Changes to a minibinder against an AsnC family transcriptional regulator

The target was an AsnC family transcriptional regulator from Actinomycetota.

Target sequence: MTGRLPPAPAEVPTWTFLSNHAHVLLCIAQDSEVRLAEIARRVGIGERAVHSIVTDLVNAGYVERNKQGRNNVYSVNLDRPLRHPLESDHKIAEIFRPLTKRAR

Starting binder sequence: QSPRDDFYDRVDEAIEEARAKGVSQDDLDDALDNVLFTAYEEFDKAVSALEESEDENIEEIAEREIERVLEKLDAYLEEVQ

Structure prediction before any mutation:
């Protein structure tokens, strides 16, 4: 099922098409039990920034964080519209569903 | 500086002190996931309410809440070791 090596820590280019909010959401969508330290490593930002972004995503209703004992378990609401007026006719799923699939 | 910035600075200091005392990075990461989200959520809600009411005691109350968070963090780190 998983014949691929885990991805190496990414080097972050000087600019990207998606914001760090989108990058954090992608990490959560790919692993509902992901730890903040791993998100920080994969996105290439500090843990304070990750915490702030996750808080933003929860407050905006894109992510629900549940505490189950010592584990955070996230759920993602992909049916919500994108936030910027240029994009708000589209749901976040239209961006993230293709990104969470394996390339062929 | 803002109360939220002060929260993070005080937590960062506590984490650095714990690391210096030999707490493993895995336990520190675990504390972030299991304690700080809930603690920050409660802190931020309290501060937001004070900001909305323009309460003059916000700095004193935020300091008290930060101390409560630091006590929870310390207790958690002692438990996981």
């Amino acid at each position: 099922m998983t014949g691929r090596l885990p991805p190496a820590p990414a080097e972050v280019p000087t600019w990207t098409f998606l914001s760090n909010h989108a990058h954090v959401l992608l990490c959560i969508a790919q692993d509902s039990e992901v730890r903040l330290a791993e998100i920080a490593r994969r996105v290439g930002i500090g843990e304070r920034a990750v915490h702030s972004i996750v808080t933003d995503l929860v407050n905006a209703g894109y992510v629900e964080r549940n505490k189950q004992g010592r584990n955070n378990v996230y759920s993602v609401n992909l049916d919500r519209p994108l936030r910027h007026p240029l994009e708000s006719d589209h749901k976040i799923a239209e961006i993230f569903r293709p990104l969470t699939k394996r390339a062929r | 500086q803002s109360p939220r910035d002060d929260f993070y600075d005080r937590v960062d200091e506590a984490i650095e002190e714990a690391r210096a005392k030999g707490v493993s990075q895995d336990d520190l990461d675990d504390a972030l996931d299991n304690v700080l989200f809930t603690a920050y959520e409660e802190f931020d809600k309290a501060v937001s309410a004070l900001e909305e009411s323009e309460d003059e005691n916000i700095e004193e109350i935020a300091e008290r809440e930060i101390e409560r968070v630091l006590e929870k963090l310390d207790a958690y780190l002692e438990e996981v070791q």

Every structure and binding outcome here was computed, not measured.

Round 1 combined L32Y and F37P in the binder's second helix. L32 had rested against target L36 and E47, and F37 against target L36, H51, V54 and R65. Introduced into the starting design, the pair loosened predicted binding. No reliable complex emerged. Proline may have disturbed the helix while removing aromatic contact, but neither change was tested alone.

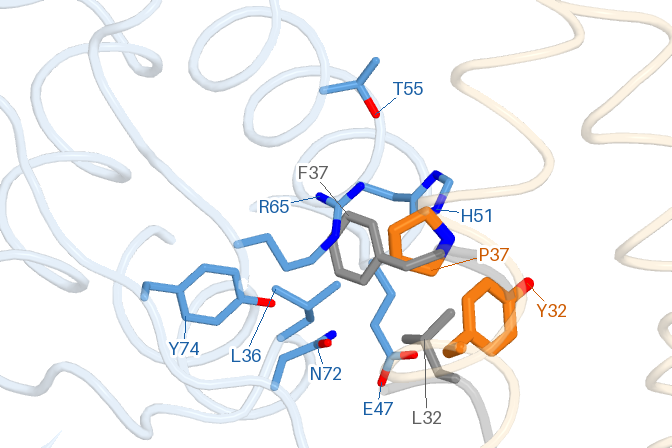
F37P and L32Y, with old side chains gray, new ones orange, and target residues including L36, E47 and H51 blue. Dashes in these pictures mark polar contacts in a single prediction; the text counts only contacts that most of the models share.

Round 2 paired D33L with F37V. Binder D33, on helix 2, had formed a salt bridge with target R35 and hydrogen bonds with the target's L36 backbone and N72. The variant showed reduced predicted binding. Its placement was uncertain; plausibly, leucine could not replace the carboxylate, or valine covered too little of the phenylalanine's site.

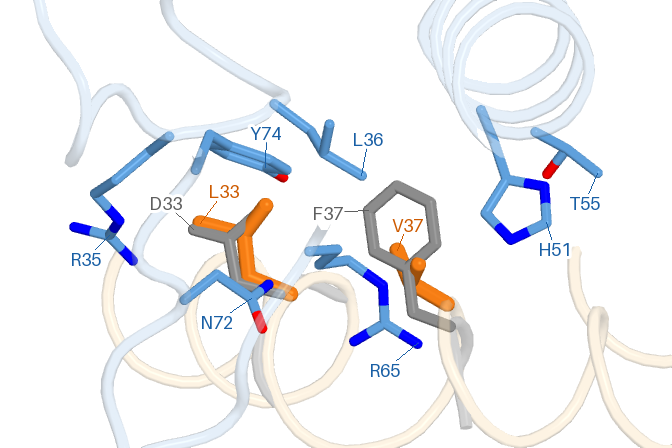
D33L and F37V, overlaid on the earlier pose, near target R35, L36 and H51.

Round 3 tested D30Q and L32H. Binder D30, on helix 2, had only grazed target R35 and R70, while L32 lay against target L36 and E47. The pair was predicted to destabilize binding. Without a dependable pose, the cause remained unclear.

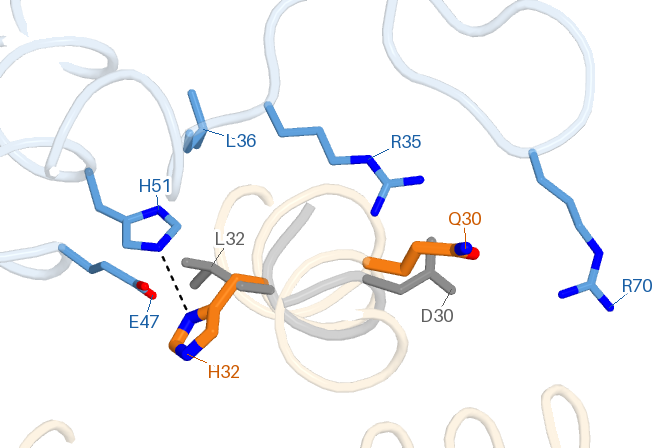
L32H and D30Q near target R35, E47 and R70.

Round 4 introduced D9E and F37T, altering a helix 1 salt bridge partner of target R48 and the ring beside target L36 and V54. As a result, predicted affinity decreased. The new contacts could not be established, though the short threonine may have left that nonpolar patch poorly covered.

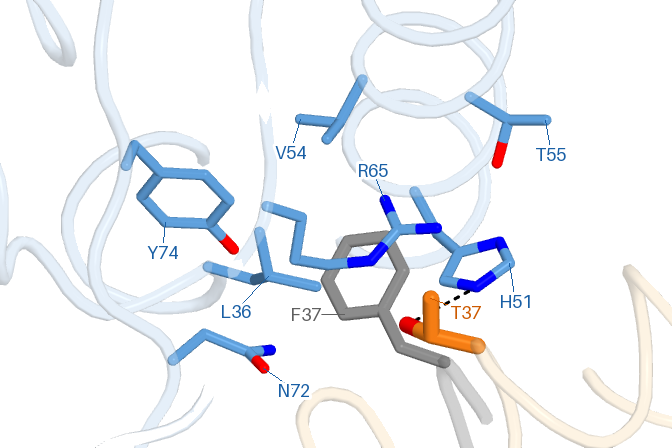
F37T near target L36, H51, V54 and R65.

In round 5, D33H and F37K replaced the acid paired with target R35 and the ring touching target R65. The predicted outcome was a loss of affinity. No clear binding mode was found. Removing negative charge and adding positive charge near these arginines may have been unfavorable.

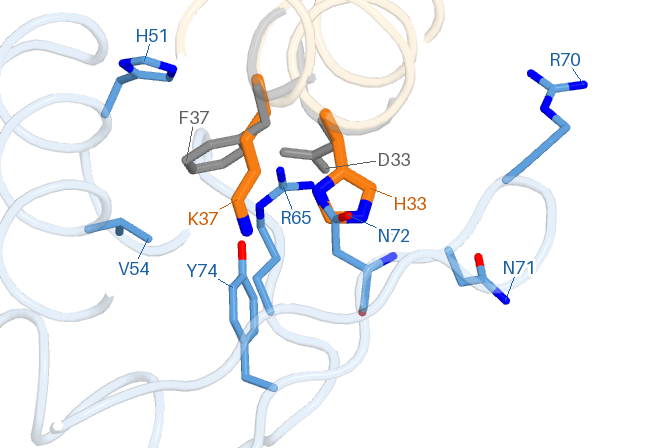
D33H and F37K, overlaid on the earlier pose, near target H51, R65 and N72.

Round 6 combined F37Q, at the target's L36 and V54 patch, with E41V, at a helix 2 glutamate that had formed a salt bridge with target R65. Built into the best design so far, still the starting one, they weakened predicted binding. The pose was unresolved, and loss of either the ring or the charge could have contributed.

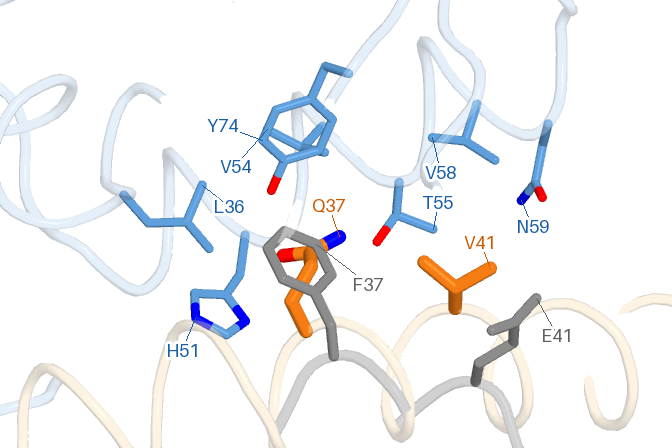
F37Q and E41V near target H51, V54, T55 and V58.

Round 7 made the single change Y8F in helix 1, where tyrosine had lain against target R48 and H51 and hydrogen bonded to the latter. The variant showed essentially unchanged predicted binding and was not kept. F8 still touched both residues, suggesting that the ring mattered more than the hydroxyl. Binder L32 gained contact with target H51 as Y40 lost it, and binder T38 gained a hydrogen bond to target R65.

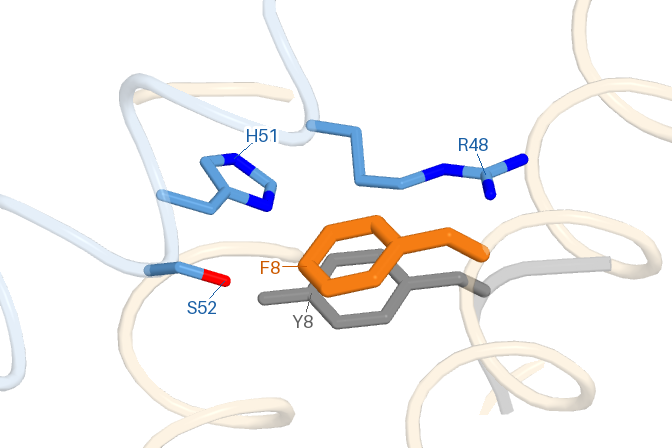
Y8F near target R48, H51 and S52.

Round 8 tested D29L in helix 2. The aspartate had touched target A37 and sat near the like charge of target E47. The change was computed to be destabilizing for binding. No trustworthy pose resulted, and the earlier contacts did not explain why removing an apparent repulsion failed to help.

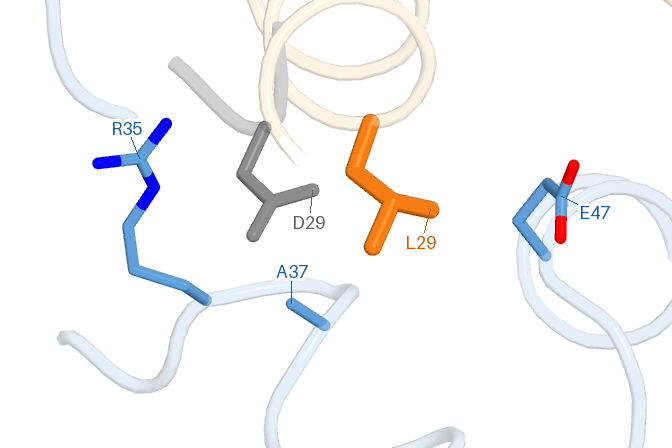
D29L near target R35, A37 and E47.

Round 9 applied D33Y alone to the aspartate that engaged target R35, L36 and N72. Expected affinity fell as a result. The binder could not be placed reliably. As with the earlier replacements here, a reasonable inference was that the site suited a small acid able to pair with arginine and accept a backbone hydrogen bond.

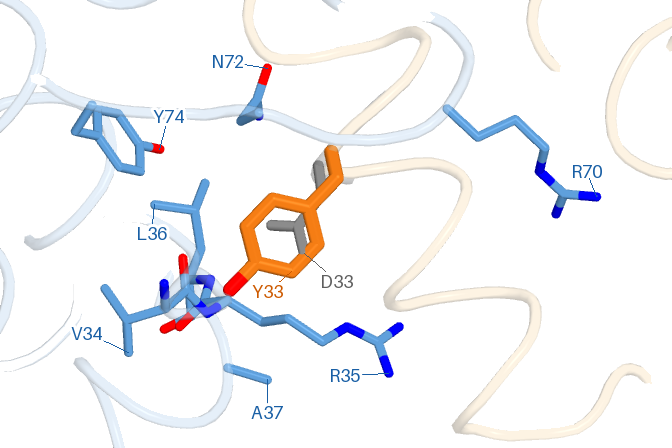
D33Y, overlaid on the earlier pose, near target R35, L36 and N72.

Round 10 paired Y40F with I58A. Binder Y40, on helix 2, had touched target H51, whereas I58, on helix 3, had no persistent target contact. The prediction was for about the same affinity, and the pair was not retained. F40 kept the histidine contact, so the hydroxyl appeared dispensable, although binder D29 lost contact with target A37, and binder L32 with target L36 and E47.

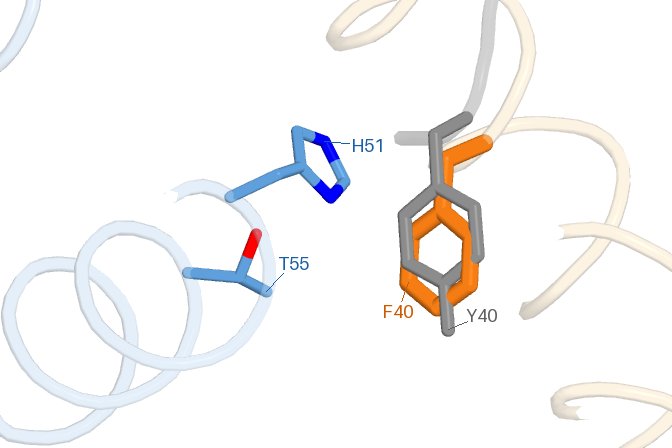
Y40F near target H51 and T55.

Round 11 changed the same neighbor of target H51 with Y40N. Placed in the best design so far, it loosened modelled binding. Its contacts were indeterminate, but comparison with round 10 suggested that a large ring served this position better than a short amide.

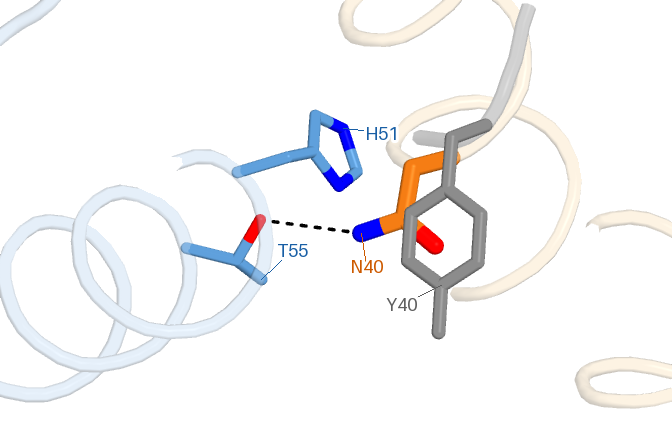
Y40N near target H51 and T55.

Round 12 combined Y8E and D33Q, replacing the ring against target R48 and H51 and the acid against target R35. This variant showed weaker predicted binding. No convincing complex was obtained; lost aromatic packing, a lost salt bridge or both could have been responsible.

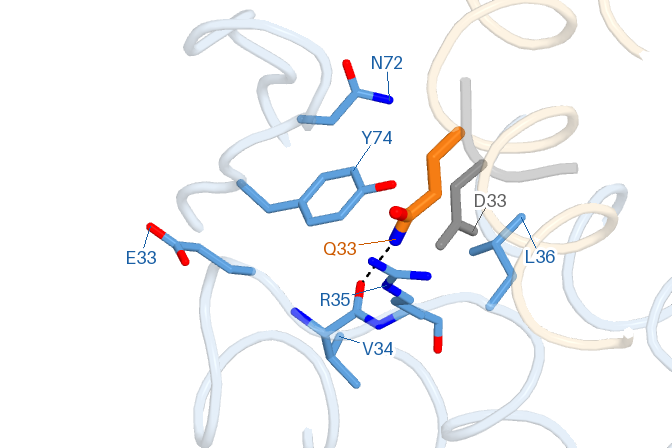
D33Q near target R35, L36 and N72.

Round 13 introduced F37Q and T38P in helix 2. F37 had contacted target L36, H51, V54 and R65, while T38 only brushed R65. The pair was predicted to stabilize binding, and the variant became the best design so far. Q37 still lay against target L36, H51 and V54 and added hydrogen bonds to H51 and T55, while P38 made only marginal contact with R65. Binder E41 and D44 gained contact with target T55, binder L32 replaced Y40 against target H51, and binder N34 lost its hydrogen bond to the target's R70 backbone.

Glutamine seemed to suit this partly polar site, yet it had also been present in round 6. The difference could have reflected retention of E41, an effect of proline on the helix, or both, so neither change earned sole credit.

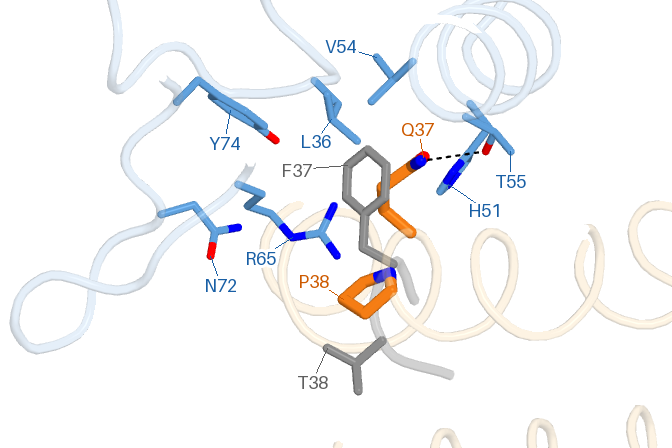
F37Q and T38P near target L36, H51, T55 and R65.

Round 14 added Q37R and E41M to that design. Q37 had hydrogen bonded to target H51 and T55, and E41 had touched target T55 and V58 while pairing with R65. With these changes, predicted affinity dropped sharply. No credible pose remained. Adding a positive charge near target R65 while removing its acidic partner was a likely cause, along with loss of the glutamine amide.

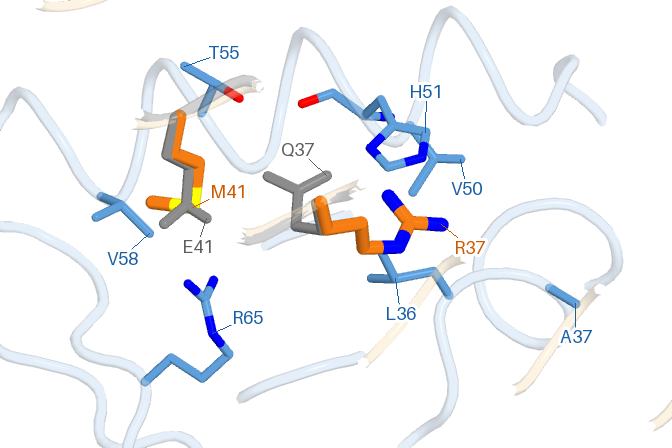
Q37R and E41M, overlaid on the earlier pose, near target H51, T55 and R65.

Round 15 revisited Y8F, now alongside Q37 and P38. Here Y8 had rested on target R48 and H51 without its original hydrogen bond. The predicted outcome was a large gain of affinity, and the change was carried forward. F8 kept both contacts, binder N34 regained its bond to the target's R70 backbone, and binder L36 met target H51. Binder D29 lost contact with target A37, and binder L32 eased away from target L36 and H51. Removing a hydroxyl that no longer had a partner may explain the contrast with round 7, although the contacts did not clearly account for the size of the gain.

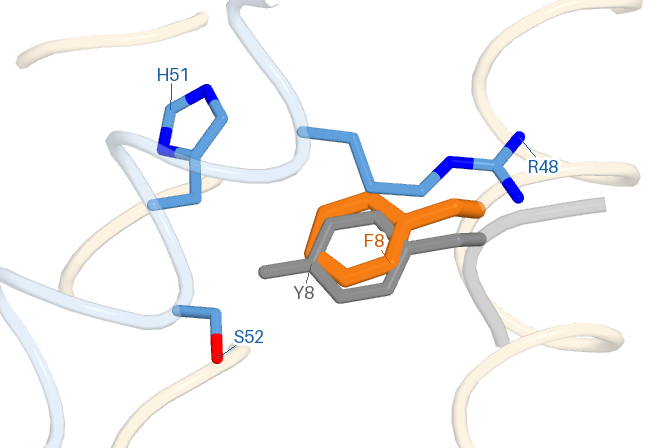
Y8F beside target R48, H51 and S52.

Round 16 tested Q37L, at the glutamine that touched target L36 and V54 and hydrogen bonded to H51 and T55. Made in the best design so far, it weakened predicted binding. Leucine kept the packing and reached target R65 but could form neither hydrogen bond. Binder D29 and L32 recovered contacts, while binder L36 and E41 lost theirs with target H51 and V58, respectively. This single change suggested that the amide offered something nonpolar packing could not replace.

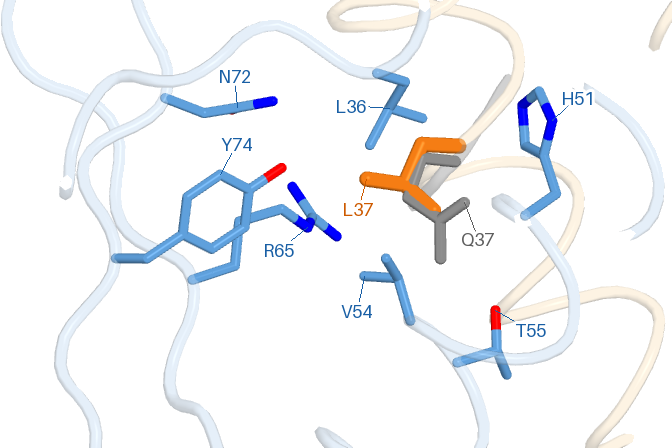
Q37L near target L36, H51, V54 and T55.

Round 17 combined L32K and L36I in helix 2. Binder L32 had by then only skimmed target L36, E47 and H51, while binder L36 lay against target H51. The variant showed improved predicted binding and was kept. K32 lay along target E47 and formed a salt bridge with it, I36 preserved the histidine contact, and binder D33 lost its packing against target L36. The new charge pair was the likeliest reason, though the changes were not separated.

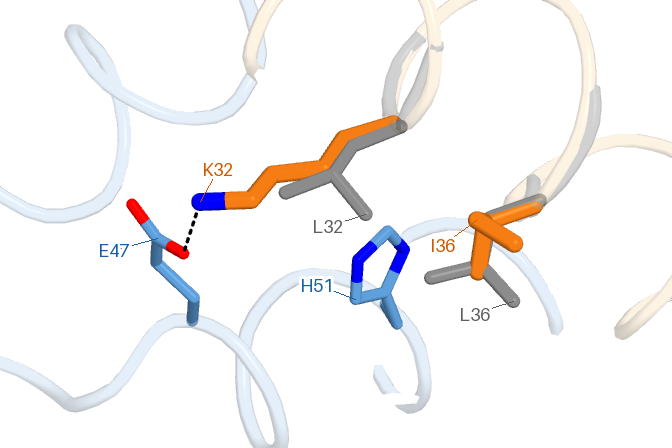
L32K and L36I near target E47 and H51.

The best design overall carried Y8F, L32K, L36I, F37Q and T38P. It was predicted to bind far better than the starting design, with a confidently modelled interface.

Final binder sequence: QSPRDDFFDRVDEAIEEARAKGVSQDDLDDAKDNVIQPAYEEFDKAVSALEESEDENIEEIAEREIERVLEKLDAYLEEVQ

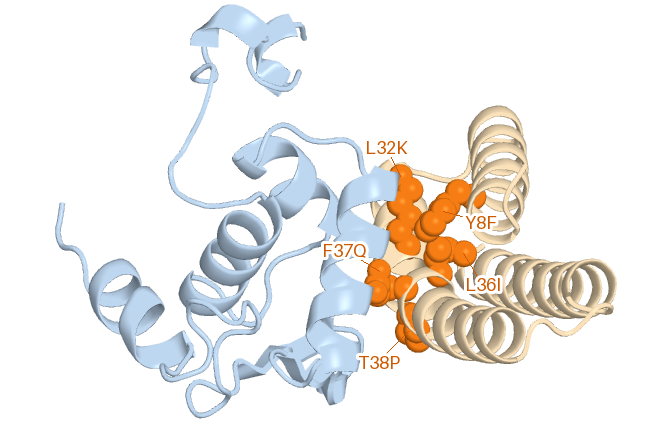
The whole final complex, with the target pale blue, the binder pale orange and the side chains that differ from the start as orange spheres.

Overall, the predictions favored a binder that met the target's arginines with acids: D9 and D12 at R48, D30 and D33 at R35, and E41 at R65. Lysine at binder position 32, introduced with I36, supplied the opposite charge for target E47. Around target H51, they favored phenylalanine at position 8, an aliphatic side chain at 36, and a glutamine at 37 that both packed and hydrogen bonded. The benefit of Q37 appeared with P38 and E41 present, and that of F8 only after Q37 and P38 were in place. An aromatic residue at 40 and aspartate at 29 were also preferred over the alternatives tried. The predictions argued against replacing D33, and against combinations that put a nonpolar residue at 41 or a small or positively charged one at 37.